# A nanobody against methionyl-tRNA formyltransferase

This site asks a binder to cover greasy side chains while accommodating the charges beside them. The target, a methionyl-tRNA formyltransferase from unclassified Chloroflexota (possibly a single domain), presents tryptophan and arginines on a helical patch, next to strands bearing leucines and an aspartate. All structures and outcomes here are computed, not measured.

Target sequence: MLGEVLVGWMRGELSPQPQDEAKATYCKPIAKDEGKIDWRLPAVEIWRRVRAFYPWPGSYTRWRGKTLKIIEAAPLTAVTPAKAGEVVALDSGGFGIGSGEGVLDILRVQLAGKQALSAAEFLRGQRDFIGAILPSS

Starting nanobody: QVQLQESGGGLVQSGGSLRLSCAASRNLSSLIMMGWYRQAPGNQRELVASINSSGRTAYVDSVKGRFTISRDIAENTVYLQMNSLNPEDTAVYYCKGAEYGKPGDYDYWGKGTQVTVSS

The two are predicted to dock like this:
């Protein structure tokens, strides 16, 4: 839904019109800051946003002061308590991030200035990531 | 719409095993998340195990190491392998599937299958 509107807006297909106060509607462009993840939302809602904001503006948080883009994720019904934003280990070498309801199972990420990595690859390169609370300065 | 049908319940001795099946009326790949829930008499229905679209699984602590959720996409079926059963596992077991997306979010429930574990 949002992707179709965004593409039209970016190509100029949806232009602002002089507003007739009773009738005018137009789609507002997605602002860059809308891609900032609010971990207090339910995991399903965060997942929808990750899909909707791909590829621009993307969905992101911060890890040690750098932008961490969440490229691919899936919701997971929570069976282990996790705080909103808390990085938790998952089975088979992956990680999830706690949300307002459920855990967001993270599949691919990209740290600013680096190549996109699978979650498992990212973990091997990031000391102290499990247990961190995102966003992190 | 998705219809879910559980099977494989029954009476089993403590320490025994059962395998539950949940057959879906159409392709499981459209379901972002599936799970097994159970309800004992007088209790709320509770999550037992879940599996998401990436194949990631999660379990409640009381069943970890004893139960395994899995799926067979080709057969449109989700399984719950239950080993080392004890009387506290006695409940009606329900399969749940979730289809989240356009035009809306849908949860689907099976009718349940009884599991009874005798001491």
């Amino acid at each position: 839904m949002l992707g179709e509107v965004l593409v039209g807006w970016m190509r100029g297909e949806l232009s602002p019109q002089p507003q007739d106060e009773a009738k005018a509607t137009y789609c507002k462009p997605i602002a860059k800051d809308e891609g900032k993840i609010d971990w207090r939302l339910p995991a399903v809602e965060i997942w929808r946003r990750v899909r909707a904001f791909y590829p621009w503006p993307g969905s992101y948080t911060r890890w040690r002061g750098k932008t961490l883009k969440i490229i691919e994720a899936a919701p997971l019904t929570a069976v282990t308590p996790a705080k909103a934003g808390e990085v938790v280990a998952l089975d088979s070498g992956g990680f999830g991030i706690g949300s307002g309801e459920g855990v967001l199972d993270i599949l691919r990420v990209q740290l600013a200035g680096k190549q996109a990595l699978s979650a498992a690859e990212f973990l091997r390169g990031q000391r102290d990531f499990i247990g961190a609370i995102l966003p992190s300065s | 719409q998705v219809q879910l049908q559980e099977s494989g319940g029954g009476l089993v001795q403590s320490g025994g095993s059962l395998r539950l099946s949940c057959a879906a009326s159409r392709n499981l790949s459209s379901l972002i998340m599936m799970g097994w829930y159970r309800q004992a008499p007088g209790n709320q229905r509770e999550l037992v195990a879940s599996i998401n679209s990436s194949g990631r699984t999660a379990y409640v602590d009381s069943v970890k190491g004893r139960f395994t959720i899995s799926r067979d996409i080709a057969e449109n079926t989700v399984y719950l392998q239950m080993n080392s059963l004890n009387p506290e596992d006695t409940a009606v077991y329900y399969c749940k599937g979730a289809e989240y997306g356009k035009p809306g979010d849908y949860d689907y429930w099976g009718k349940g299958t009884q599991v009874t574990v005798s001491s």

Numbering is sequential along each chain rather than by an antibody scheme. Each variant is built on and compared with the template, the best design so far. Swaps are always in the binder. Both chains have a D105, so its owner is always given.

## The helical patch and neighboring strands

Q: What does R56M/Y100K do to the starting design?

A: It underperforms by a wide margin in silico, with no reliable binding pose. In the template, CDR2's R56 lies against target L76 and L90, hydrogen-bonds to the target's D91 backbone and forms a salt bridge with target D105. CDR3's Y100 rests on target V44 and W47. Methionine cannot make those polar links, and lysine may be repelled by target R48 and R51.

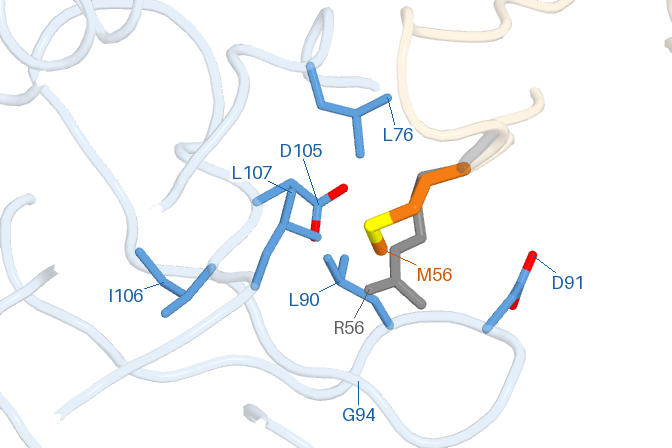
R56M near target L76, L90 and D105, overlaid on the template's pose, with the old side chain gray, the new orange and target residues blue. Here and below, any dashes link polar atoms that lie close in one sampled model; the discussion ignores those that don't recur across predictions.

Q: How does I32P/Y100S fare?

A: The pair is predicted to be very harmful. Proline in CDR1 keeps isoleucine's contacts with target W47 and P75, but the small S100 retains only W47, losing V44. The binder shifts, and its V60 leaves target V79. Reduced hydrophobic cover or a stiffer loop could be responsible.

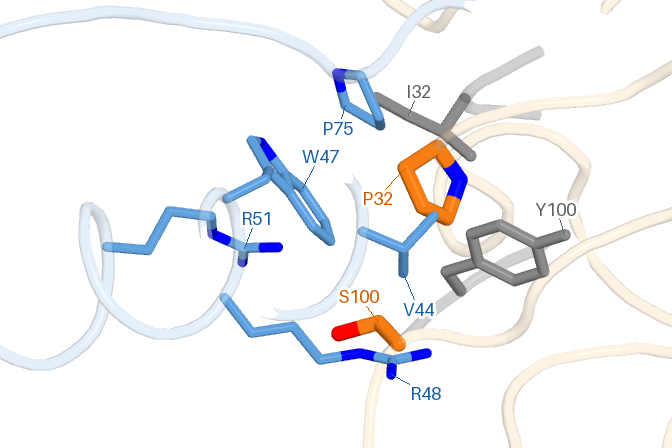
Y100S and I32P with target V44, W47 and P75.

Q: What follows from R56K/D105S?

A: The variant strongly underperforms in silico and has no dependable placement. Lysine keeps the charge but lacks arginine's broad hydrogen-bonding head, while serine removes the salt bridge from binder D105, in CDR3, to target R48. Either loss could matter.

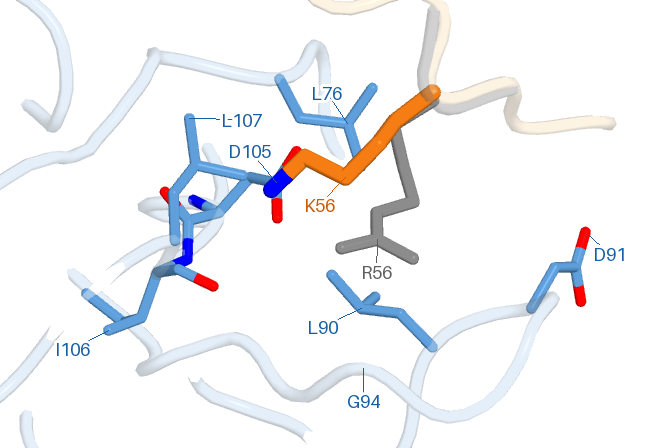
R56K near target L90, D91 and D105, overlaid on the template's pose.

Q: What about S53D/R56T/Y59N, all in CDR2?

A: These swaps are predicted to be harmful, and the binder shifts. T56 hydrogen-bonds to target D105 but gives up arginine's salt bridge and its contacts with target L76, L90 and D91. Position 53 still only grazes target A74, and position 59 loses its faint contact with target V79. No swap can be blamed individually.

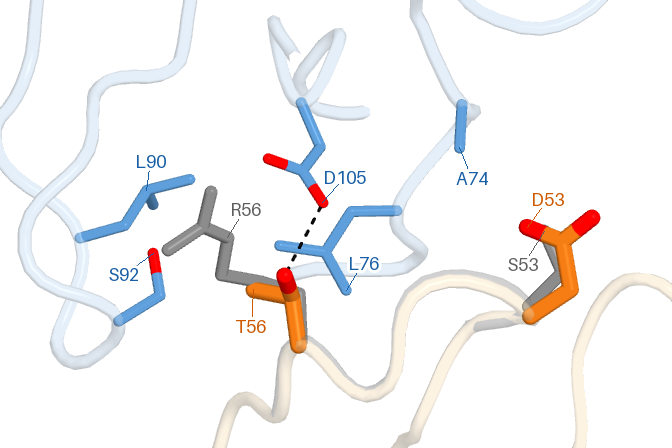
R56T and S53D near target A74, L76 and D105, with the old binder overlaid on the new pose.

## CDR2 along the strands

Q: How does I32V/S50L/S54N compare?

A: It underperforms badly in silico, with no reliable pose. Valine shortens the side chain covering target W47 and P75. In the template, S50 skims target L76 and T77, while S54 hydrogen-bonds to target D105 and touches L107. Larger replacements may crowd this strand surface.

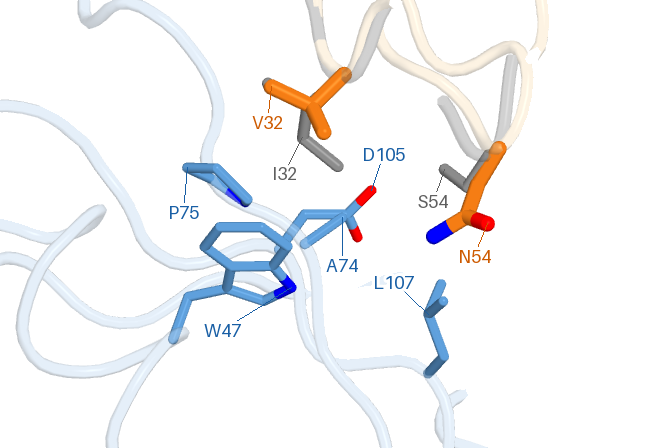
I32V and S54N near target W47, P75 and L107, overlaid on the template's pose.

Q: What is the effect of R56T/K102P?

A: The prediction is severe harm, and the binder's position becomes uncertain. Threonine cannot match arginine's reach across the target's strands. Binder K102 has no lasting target contact, but proline there could reshape CDR3.

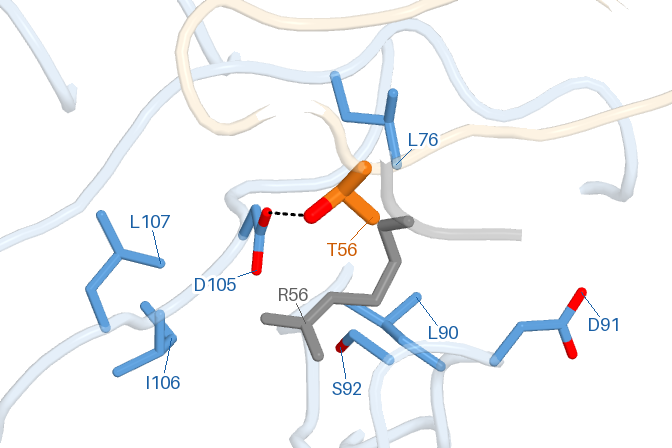
R56T with target L76, L90 and D105.

Q: What happens with N52Y/T57K/D105Y?

A: This variant falls far below the template in silico and finds no convincing pose. Binder N52 normally touches target L76 and hydrogen-bonds to both the P75 backbone and target D105, an arrangement a bulky tyrosine is unlikely to reproduce. Binder D105 also gives up the charge that pairs with target R48, while T57 only brushes target D91 to begin with.

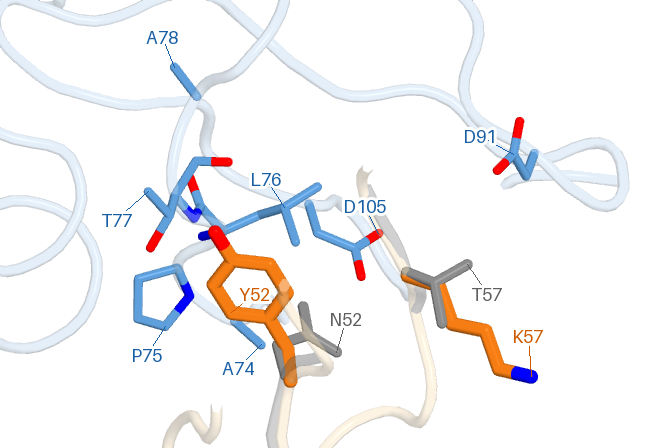
N52Y and T57K near target P75, D91 and D105, overlaid on the template's pose.

Q: How does S53N/S54R/Y100T perform?

A: It is predicted to be very harmful. R54 forms a salt bridge with target E72 but loses serine's hydrogen bond to target D105. T100 keeps target W47 without V44, and N53 only skims target W47 and A74. As the binder shifts, R56 leaves target L90 and D91, so the new charge pairing seems too little compensation.

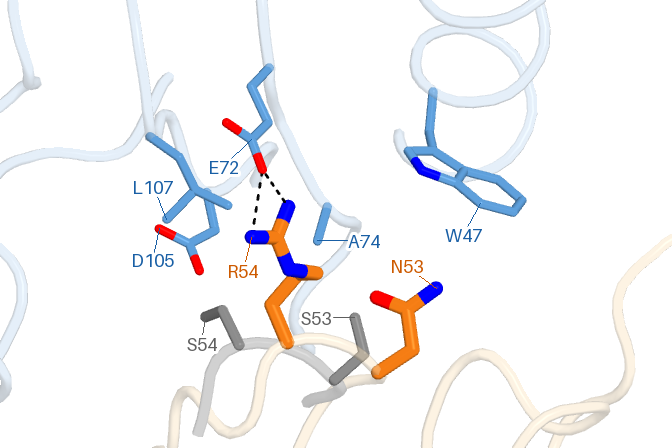
S54R and S53N with target W47, E72, A74 and L107.

Q: What does S54A/R56T/Y100D do?

A: It outperforms the template in silico and takes its place. D100 loses target V44 but stays against W47 and forms salt bridges with target R48 and R51. A54 gives up its hydrogen bond yet still touches target L107. The shorter T56 contacts target L76 and hydrogen-bonds to target D105. Since R56T also appears in two losing variants, charge matching at 100 is an attractive explanation, though no variant isolates it.

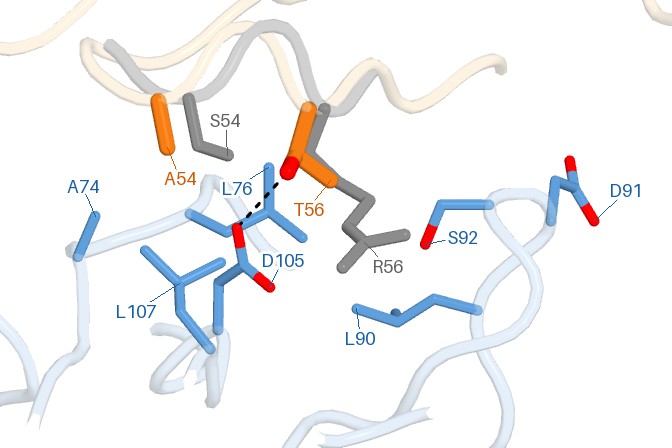
R56T and S54A with target L76, D105 and L107.

## The strand edge and CDR1

Q: With S54A/R56T/Y100D carried forward, how does S50D/T56S fare?

A: It substantially underperforms in silico. D50 gains hydrogen bonds to target T77 and the T77–A78 backbone. However, S56 keeps only its hydrogen bond to target D105, losing L76, and binder D100 loses its bridge to target R48. Burying a carboxylate may cost more than the added bonds repay.

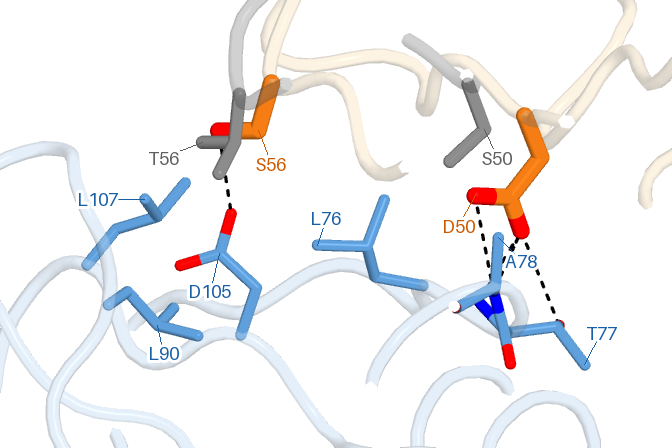
S50D and T56S with target L76, T77, A78 and D105.

Q: What comes of S50F/A54D/Y59T?

A: The combination is predicted to be highly harmful, leaving no trustworthy pose. Phenylalanine may be too bulky beside target L76 and T77. Aspartate at 54 would put charge against target L107 and near the like-charged target D105. Y59 has only a glancing contact with target V79 to lose.

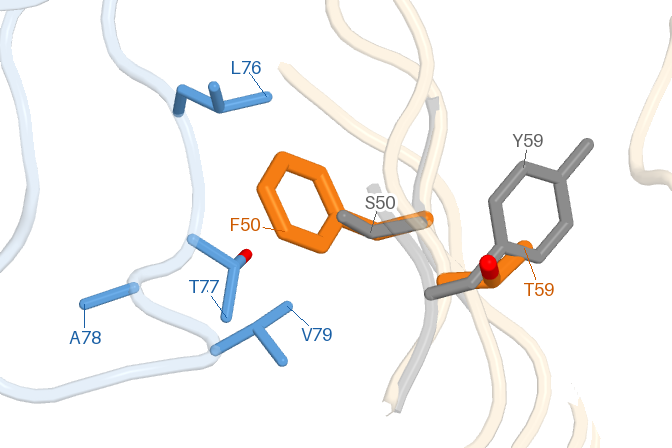
S50F and Y59T near target L76, T77 and V79, overlaid on the template's pose.

Q: What do the CDR1 swaps L31F/M34S do?

A: Together they are predicted to be helpful, and this variant becomes the template. Neither position holds a steady target contact before or after, and binder M33 loses its contact with target P75. The contacts do not explain the gain, which might reflect altered loop packing.

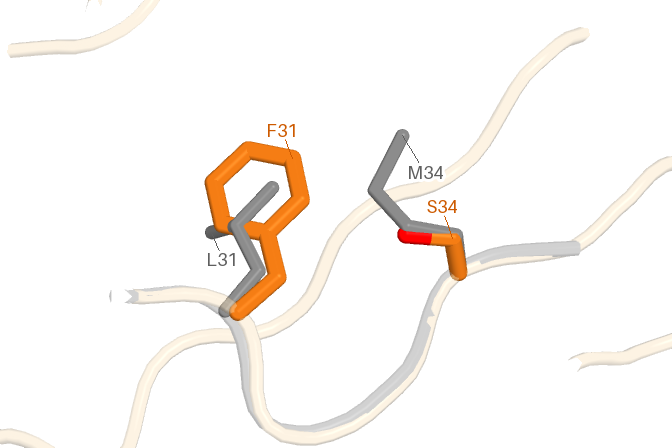
L31F and M34S, with no target residue close enough to draw.

## Across CDR2 and CDR3

Q: With L31F/M34S also carried forward, what does T56K/D105S do?

A: It underperforms heavily in silico, without a reliable pose. Lysine could in principle pair with target D105, but replaces threonine's compact fit against that residue and target L76. Binder D105 has no steady target contact in this template, so any effect of its swap may be indirect.

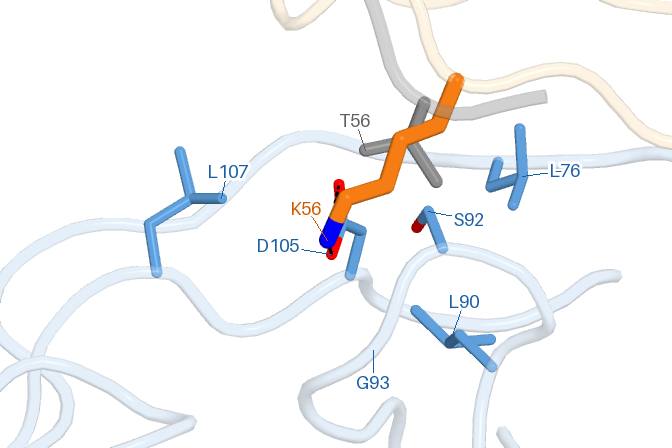
T56K with target L76, L90 and D105.

Q: How does N52Q/A54P/D100E compare?

A: A large harmful effect is predicted, and the binder docks differently. Q52 abandons target P75, L76 and D105 for R48, while P54 leaves target L107 and merely grazes R48. E100 touches target W47 but makes neither salt bridge. Preserving polarity and charge apparently does not suffice when side-chain lengths and backbone constraints change.

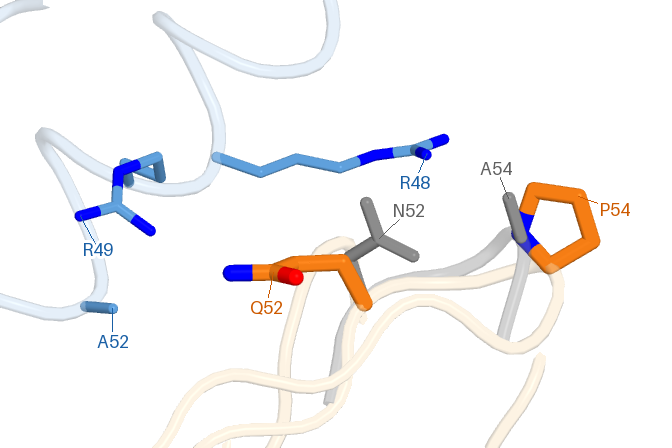
N52Q and A54P near target R48, R49 and A52, with the old binder overlaid on the new pose.

Q: What about T56N/D100P?

A: The variant greatly underperforms in silico. N56 still hydrogen-bonds to target D105 but loses L76. P100 forfeits the bridges to target R48 and R51 and scarcely reaches W47. Both patches thus lose contacts, a likely cause, although binder M33 regains target P75.

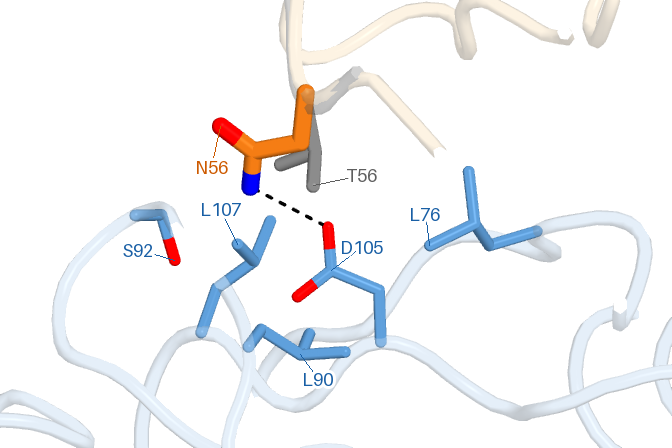
T56N with target L76 and D105.

Q: What does S50F/A54R do?

A: These swaps are predicted to be strongly harmful, and no dependable pose emerges. Both replace small residues with large ones, at 50 beside target L76 and T77 and at 54 against target L107. Crowding is a plausible cause.

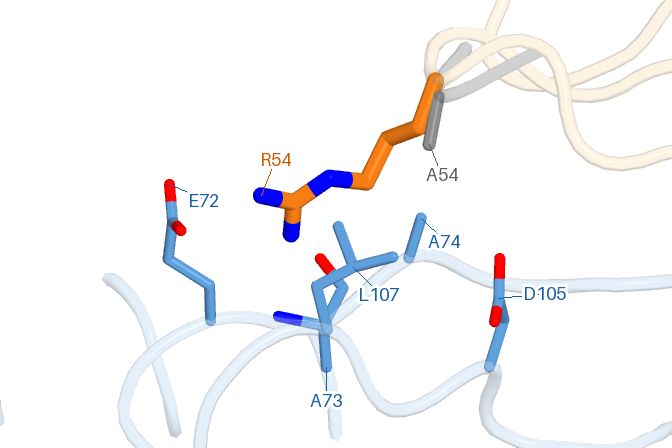
A54R near target E72, D105 and L107, overlaid on the template's pose.

## The whole interface

The best design carries L31F/M34S/S54A/R56T/Y100D. It far outperforms the starting nanobody in silico, and its interface is modelled with confidence.

Final nanobody: QVQLQESGGGLVQSGGSLRLSCAASRNLSSFIMSGWYRQAPGNQRELVASINSAGTTAYVDSVKGRFTISRDIAENTVYLQMNSLNPEDTAVYYCKGAEDGKPGDYDYWGKGTQVTVSS

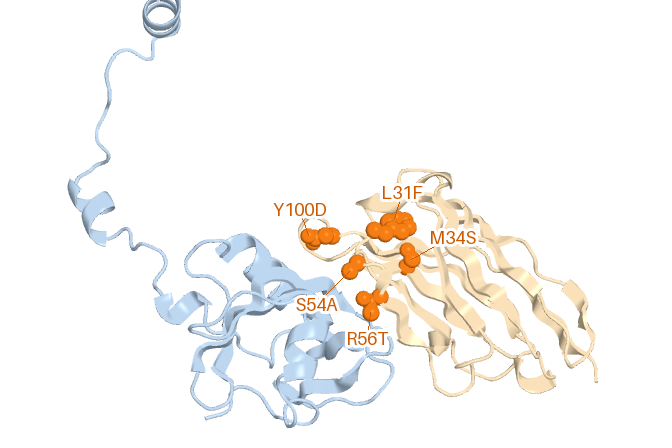
The whole final complex, with the target pale blue, the binder pale orange and side chains that differ from the start as orange spheres.

On the helical patch, the predictions favor hydrophobic binder I32 against target V44 and W47, with an aspartate at 100 pairing with target R48 and R51. Along the strands, they favor N52 bonding to the target's P75 backbone and D105, a small residue at 54 against target L107, and T56 combining a hydrogen bond to target D105 with contact to L76. Binder M33, L47, A58 and V60 add nonpolar cover over target L76, T77 and V79. F31 and S34 are favored as a pair, without steady target contact.

The predictions argue against enlarging binder positions 50, 52 or 54, against lysine or proline at 100, and against swaps at 56 that lose target L76. Every variant combines swaps, so these preferences remain inferences about individual positions.